# Fitting a nanobody to a PqqD family peptide chaperone

An arginine projects from a helix of the target, amid a glutamate, several leucines and a nearby strand. This site belongs to the HPr-rel-A system PqqD family peptide chaperone from Oceanospirillales.

Target sequence: MTQVASCRFDLDPRIQLCALGDQLLAFHQASGDTHLLEGVAAELVNRLAEAPLTREALEQLDSTDLQISLSRLMMELDHLGIVRARECE

Starting nanobody: QVQLQESGGGSVQAGGSLRLSCVASGSGIDVRLMDWYRQAPGKQRELVAGISLDGSTAYGDFVKGRFTISRDNAKNTVYLQMDSLKPEDTAVYYCAAFAITRSRTLGPYWGHGTQVTVSS

Predicted complex (target, then binder):
Amino acid sequence: MTQVASCRFDLDPRIQLCALGDQLLAFHQASGDTHLLEGVAAELVNRLAEAPLTREALEQLDSTDLQISLSRLMMELDHLGIVRARECE
Amino acid sequence: QVQLQESGGGSVQAGGSLRLSCVASGSGIDVRLMDWYRQAPGKQRELVAGISLDGSTAYGDFVKGRFTISRDNAKNTVYLQMDSLKPEDTAVYYCAAFAITRSRTLGPYWGHGTQVTVSS
């Protein structure tokens, strides 16, 4: 089965964020799930709080950050209900 | 706290094989992604292979079918089988994981790296 490529990432609208020093608390209003985000995960979610991120934007950030693949991280944040990954087109 | 320990690095002749292992440890951890990166002297760190919890894989373009990633979820261990090794594969190989701890902390974690050296 061919996987569908994701082109845009949004913060899940039911996520509430609270900054806790260097960490970011993410609370899902519907499920009650709570995560304490650190490092690049916190940075990405903070960016999503301001605007959606495209795959192109993530690729540009990857080239400057030299860390774990940001697109792979976004897919896992989607699986956790923090991010919504959207298909191309 | 999550700790990653790589093993299996070493020196090999071109055309040879190596198998890298990485064990993630920590109380009550839920390991979502387990990836291998490499960094050669003077070059940027690059993705070699990654595997998600559901078994989905990704490979760097330079791999061209020579490497195979797999994981054992019961042991929180990822493996990288490297066949048909080339001198260009010489690098420090790093294990990276995206994991959730018992305290619900979520962040990427890195191992210390293992050297792979391929002689011509």

All structures here are models, and their effects on binding are computed rather than measured. Numbering is sequential along each chain. Every trial mutates the incumbent, the best nanobody so far.

## Leucine 33 to histidine, proline 108 to alanine

Leu33 in CDR1 rests on target Arg72 and Glu76, and Pro108 in CDR3 on target Val40 and Ile68. Would I regret ordering this pair?

Probably: predicted binding is far worse. No reliable pose emerges, so neither mutation can be singled out.

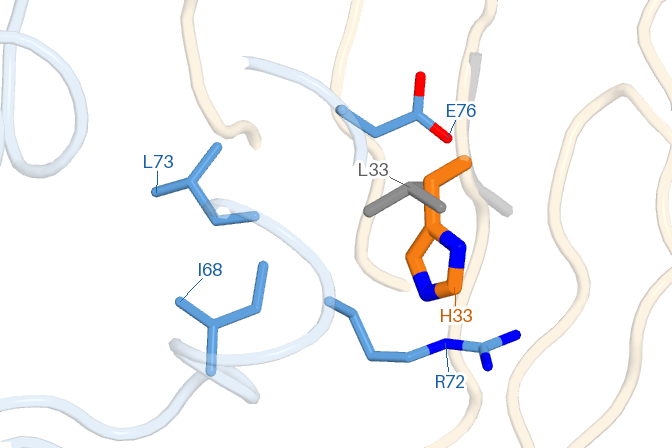
Leucine 33 to histidine near target Arg72 and Glu76, with the old side chain gray, the new orange and target residues blue. The close-ups each come from a single predicted structure, whose polar contacts are dashed; a bond that most other predictions lack is treated as absent in the text.

## Phenylalanine 98 to leucine, leucine 106 to tyrosine

In CDR3, Phe98 touches target Leu73, Glu76 and Leu77. Leu106 touches target Leu37 and Leu80 and pairs its backbone with Leu36 and Glu38. Do the mutations compromise recognition?

Yes, modelled recognition suffers. Leu98 misses Leu77, Tyr106 only grazes the strand, and binder Ile100 leaves target His35. Either mutation could be responsible.

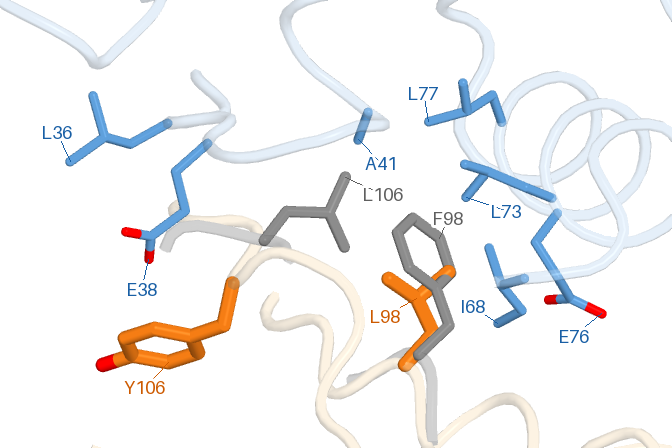
Phenylalanine 98 to leucine and leucine 106 to tyrosine, with target Leu36, Glu38 and Leu77.

## Leucine 33 to histidine, arginine 104 to histidine

Leu33 lies against the target helix, while Arg104 in CDR3 hydrogen-bonds to the backbone of target Thr34 and Leu36. How does the favorability of binding change?

It is predicted to fall sharply, leaving no dependable pose. Histidine 33, shared with the first trial, is the likelier culprit.

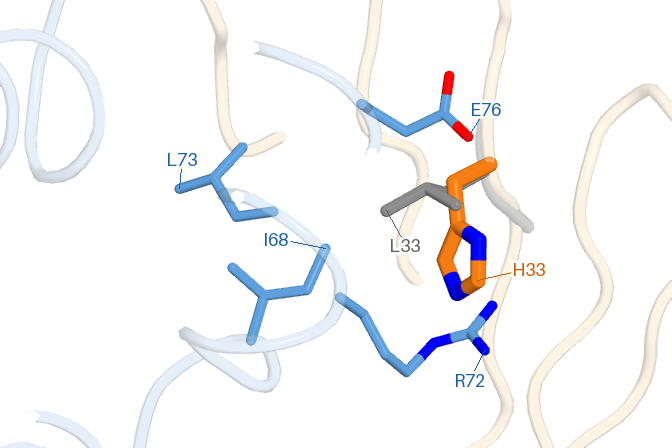
Leucine 33 to histidine, laid onto the incumbent's pose beside target Arg72 and Glu76.

## Serine 52 to tyrosine, isoleucine 100 to threonine

Ser52 in CDR2 skims target Arg72 and Glu76; Ile100 in CDR3 meets target His35 and Leu80. Would I regret this order?

Probably, since expected binding is much worse and the pose uncertain. Tyrosine may crowd the helix, or threonine may weaken a nonpolar contact.

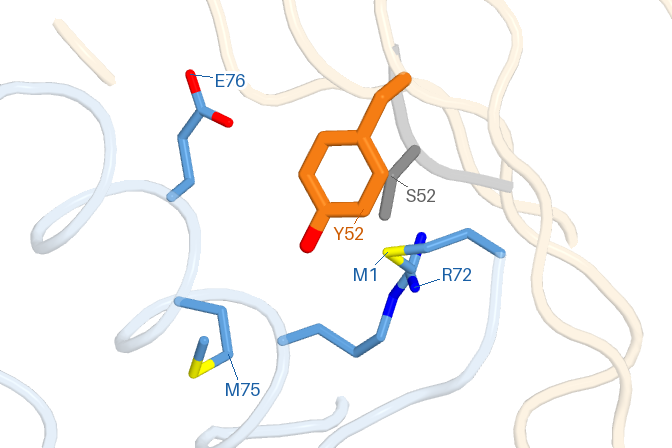
Serine 52 to tyrosine near target Arg72, Met75 and Glu76.

## Glycine 107 to serine, proline 108 to tryptophan

In CDR3, Gly107 brushes target Glu38, and Pro108 sits on target Val40 and Ile68. Is recognition compromised?

No, predicted recognition improves greatly, and this becomes the incumbent. Ser107 still only brushes Glu38, Trp108 rests on Ile68, and binder Phe98 gains target Ala41. These modest shifts hardly explain the gain; tryptophan may bury more nonpolar surface, or serine may steady the loop.

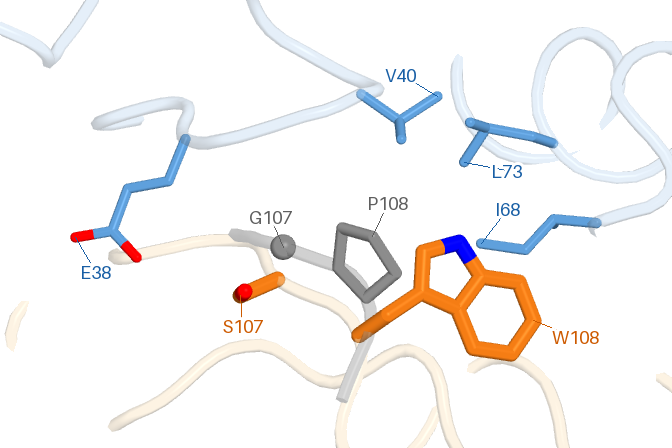
Glycine 107 to serine and proline 108 to tryptophan, with target Glu38, Val40 and Ile68.

## Serine 52 to glutamine, threonine 105 to histidine

Ser52 just reaches target Arg72, and Thr105 in CDR3 leans on target Glu38. What happens to the favorability of binding?

It is computed to stay about level, so the incumbent remains. His105 adds contact with target Leu36 and a hydrogen bond to Glu38, while Gln52 stays peripheral. The new bond may merely replace one to water.

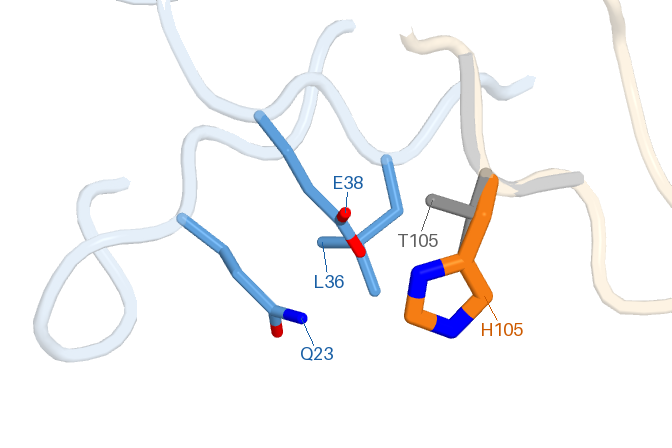
Threonine 105 to histidine beside target Gln23, Leu36 and Glu38.

## Alanine 58 to tryptophan, leucine 106 to glutamine

Ala58 in CDR2 grazes target Arg72; Leu106 nestles against target Leu37 and Leu80. Is this a pair I would regret?

Probably: modelled binding is far worse. Trp58 presses on Arg72, and Gln106 hydrogen-bonds to target His35 but loses Leu80, while binder Arg104 lets go of His35. An amide may suit this leucine patch poorly, though tryptophan could also interfere.

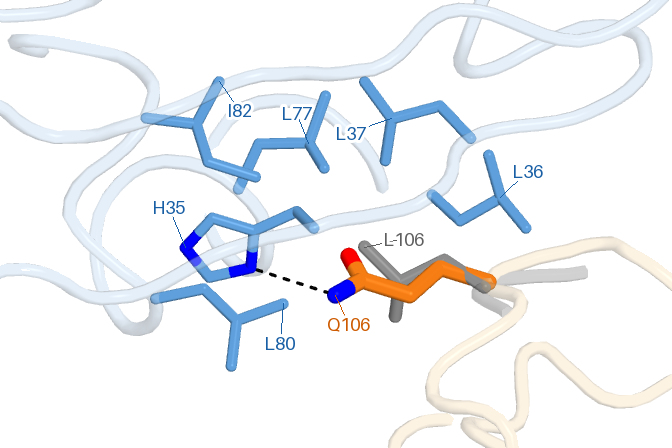
Leucine 106 to glutamine among target His35, Leu37 and Leu80.

## Phenylalanine 98 to leucine, threonine 101 to glycine

Phe98 now touches target Ala41, Leu73, Glu76 and Leu77; Thr101 in CDR3 has no lasting target contact. Does recognition suffer?

Yes, it is predicted to weaken. Leu98 loses Ala41 and Leu77, and binder Ile100 and Arg104 shed contacts while Thr105 gains some. Leucine may underfill the space, or glycine may loosen the loop.

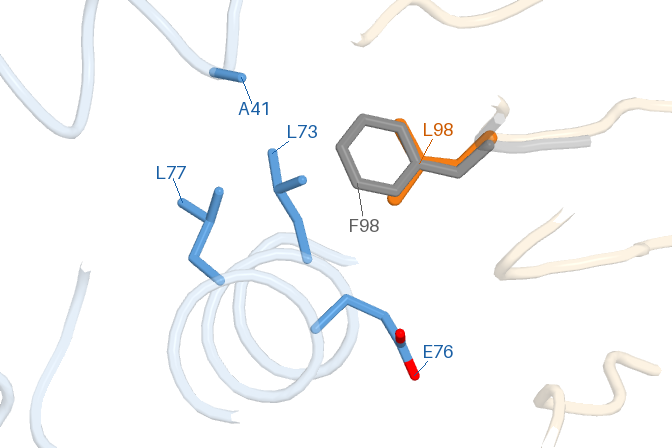
Phenylalanine 98 to leucine against target Ala41, Leu73, Glu76 and Leu77.

## Arginine 32 to lysine, leucine 33 to serine

In CDR1, Arg32 forms a salt bridge with target Glu76, and Leu33 touches target Arg72 and Glu76. How is the favorability of binding affected?

It is essentially unchanged in the prediction, and the incumbent stays. The bridge disappears and Ser33 keeps only Glu76. Compensation may come from binder Ser52, now hydrogen-bonded to Glu76, and binder Leu47, now against target Ser69 and Arg72.

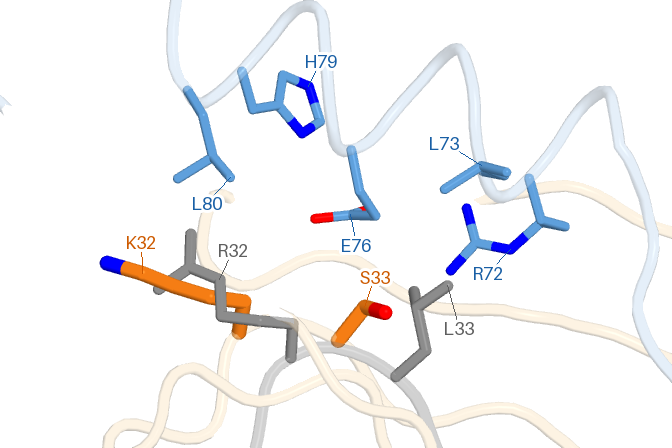
Arginine 32 to lysine and leucine 33 to serine, with target Arg72, Glu76 and Leu80.

## Arginine 32 to isoleucine, aspartate 35 to serine

Arg32 and Asp35 in CDR1 form salt bridges with target Glu76 and Arg72, respectively. Would I regret replacing both?

Probably: expected binding is much worse, with no trustworthy pose. The previous trial tolerates losing the Arg32 bridge, which suggests that Asp35 matters more, although lysine there preserves the positive charge.

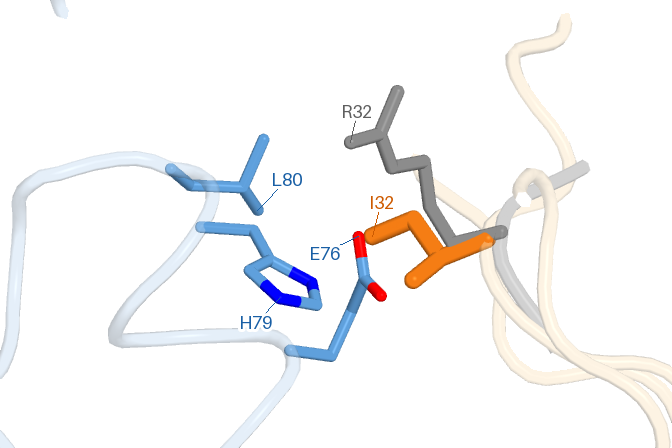
Arginine 32 to isoleucine, laid onto the incumbent's pose near target Glu76, His79 and Leu80.

## Phenylalanine 98 to isoleucine, leucine 106 to alanine

Between them, Phe98 and Leu106 cover target Leu73, Leu77, Leu37 and Leu80. Does shrinking both compromise recognition?

Yes, severely in the model, which settles on no clear pose. Branched isoleucine may fit badly where a flat ring lies, but this trial cannot separate the mutations.

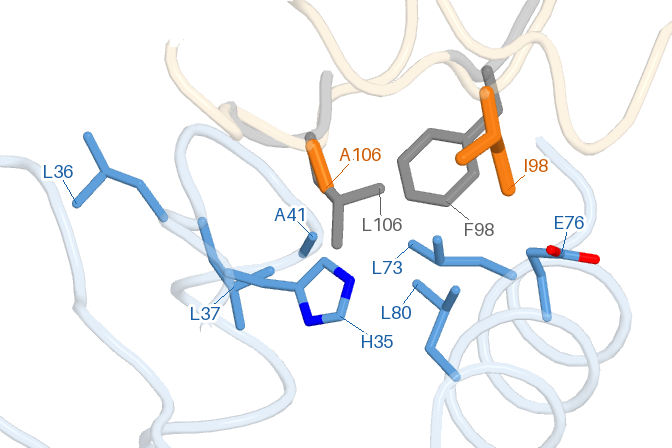
Phenylalanine 98 to isoleucine and leucine 106 to alanine, with target Leu37, Leu73 and Leu80.

## Isoleucine 51 to valine, leucine 106 to tyrosine

Ile51 in CDR2 scarcely reaches target Arg72; Leu106 contacts target Leu37 and Leu80. Which way does the favorability of binding move?

It is predicted to go down. Val51 remains marginal. Tyr106 keeps leucine's contacts and hydrogen-bonds to target His35, but binder Arg104 loses its hold there, as with glutamine 106. Larger polar side chains may compete with that arginine.

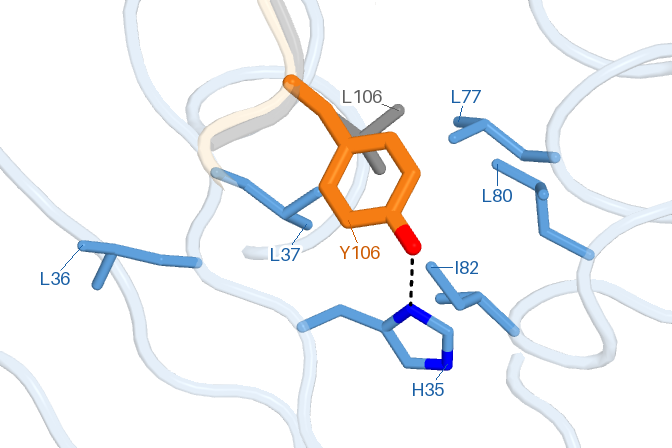
Leucine 106 to tyrosine among target His35, Leu37 and Leu80.

## Arginine 32 to tyrosine, phenylalanine 98 to arginine

Arg32 pairs with target Glu76, and Phe98 occupies the patch around target Leu73. Would I regret ordering these mutations?

Probably: computed binding is far worse, and the placement is unreliable. Burying a charge among leucines is plausibly costly, and tyrosine cannot form the salt bridge.

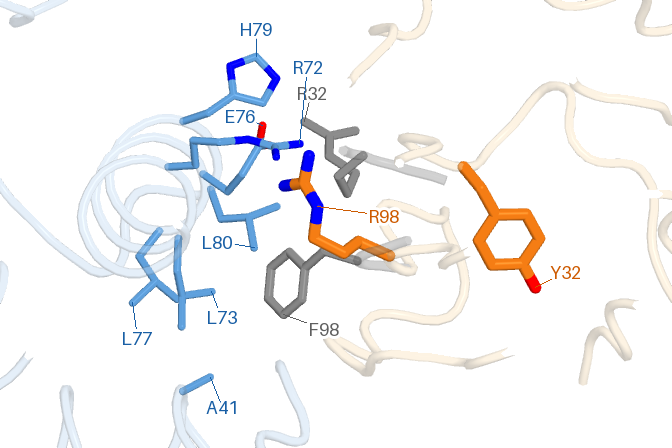
Arginine 32 to tyrosine and phenylalanine 98 to arginine, with target Leu73, Glu76 and Leu77.

## Leucine 33 to lysine, aspartate 54 to threonine

Leu33 touches target Arg72 and Glu76, while Asp54 in CDR2 skims target His79. Is recognition compromised?

Yes, predicted recognition drops steeply, without a convincing pose. Lysine might repel or crowd Arg72, though threonine's share is unknown.

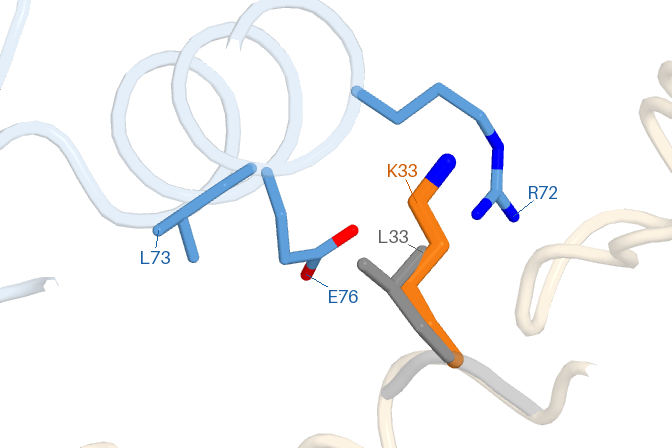
Leucine 33 to lysine, laid onto the incumbent's pose beside target Arg72, Leu73 and Glu76.

## Threonine 105 to isoleucine, leucine 106 to alanine

Thr105 rests on target Glu38, and Leu106 on target Leu37 and Leu80. How does the favorability of binding respond?

It is predicted to rise, making this the incumbent. Ile105 spans target Leu36 and Glu38. Ala106 gives up the side-chain contacts but retains the backbone bonds to that strand. Those bonds may matter more than leucine's bulk, which also casts suspicion on isoleucine 98 in the earlier trial with Ala106.

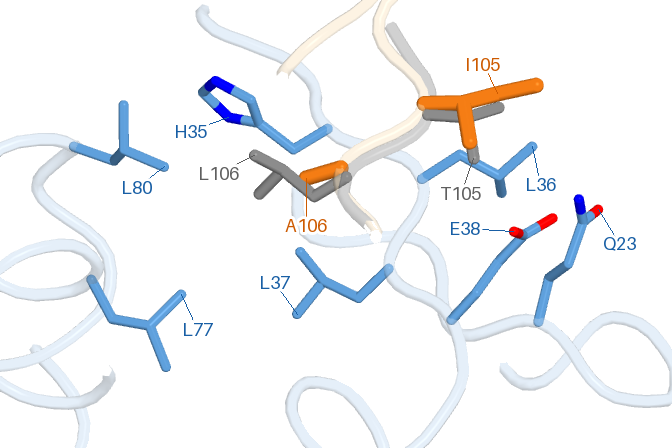
Threonine 105 to isoleucine and leucine 106 to alanine along target Leu36, Leu37 and Glu38.

## Aspartate 35 to lysine, glycine 50 to phenylalanine

Asp35 forms a salt bridge with target Arg72, which Gly50 in CDR2 lightly touches. Would I regret this pair?

Probably: modelled binding is much worse, and no firm pose results. Lysine presumably turns attraction into repulsion, and phenylalanine may crowd the same arginine.

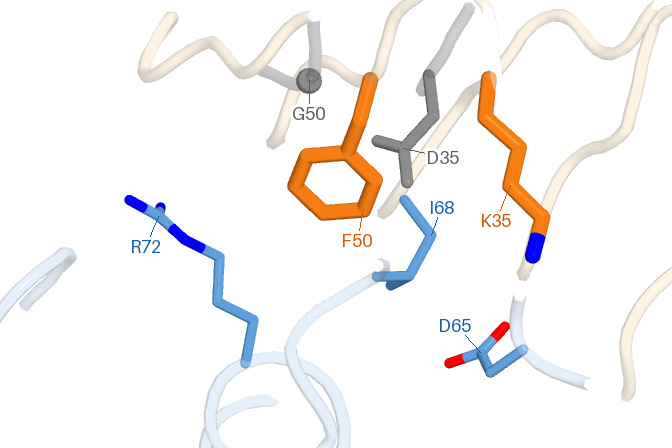
Aspartate 35 to lysine and glycine 50 to phenylalanine near target Asp65, Ile68 and Arg72.

## Isoleucine 105 to serine, tryptophan 108 to phenylalanine

Ile105 covers target Leu36 and Glu38, and Trp108 covers target Ile68. Do smaller side chains compromise recognition?

Yes, expected recognition declines. Ser105 trades its packing for a hydrogen bond to Glu38. Phe108 keeps Ile68 and adds target Leu73, but binder Phe98 loses target Ala41. Reduced nonpolar bulk at either position could explain the decline.

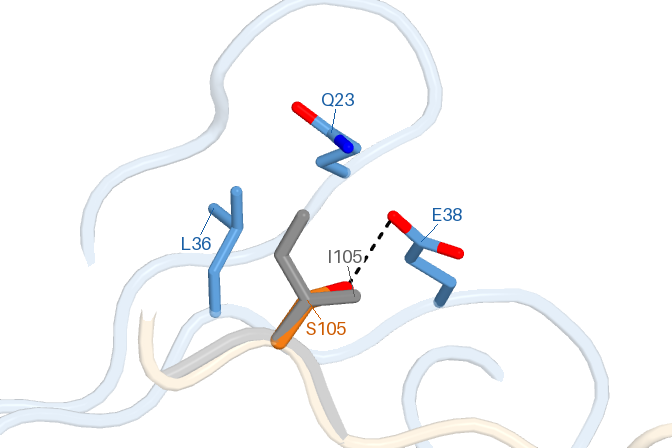
Isoleucine 105 to serine beside target Gln23, Leu36 and Glu38.

## What this target wants

The best design carries threonine 105 to isoleucine, leucine 106 to alanine, glycine 107 to serine and proline 108 to tryptophan. Its predicted binding is far better than the start's, with a confidently modelled interface.

Final nanobody: QVQLQESGGGSVQAGGSLRLSCVASGSGIDVRLMDWYRQAPGKQRELVAGISLDGSTAYGDFVKGRFTISRDNAKNTVYLQMDSLKPEDTAVYYCAAFAITRSRIASWYWGHGTQVTVSS

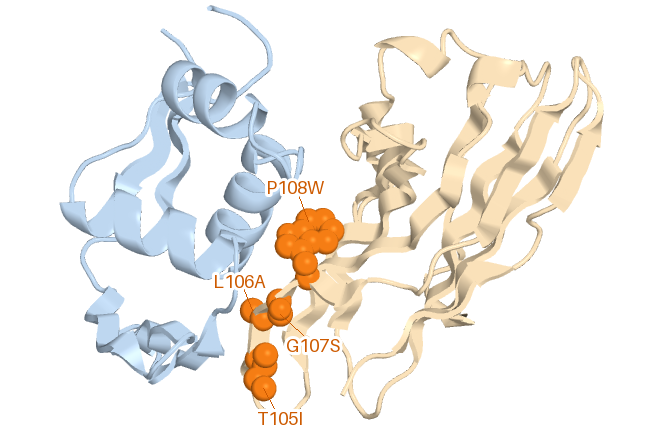
The final complex, with the target pale blue, the binder pale orange and the mutated side chains as orange spheres.

Along the target strand, the predictions favor backbone pairing through binder positions 104 and 106, where alanine suffices at 106. Around it, Arg104 holds target His35, nonpolar Ile105 covers target Leu36, and Ser107 hydrogen-bonds to target Glu38.

On the helix, they favor an acidic binder Asp35 opposite target Arg72, aromatic Phe98 against target Leu73, and nonpolar Ile100 against target Leu80. Binder Arg32 pairs with target Glu76, though that bridge appears replaceable. Nearby, the binder's aromatic Tyr37, Trp108 and Trp110 gather on target Ile68.

Because every mutation is tested in a pair, individual preferences remain inferences. The predictions argue against replacing binder Asp35 or Phe98, putting histidine or lysine at 33, or putting glutamine or tyrosine at 106, even when that adds a hydrogen bond.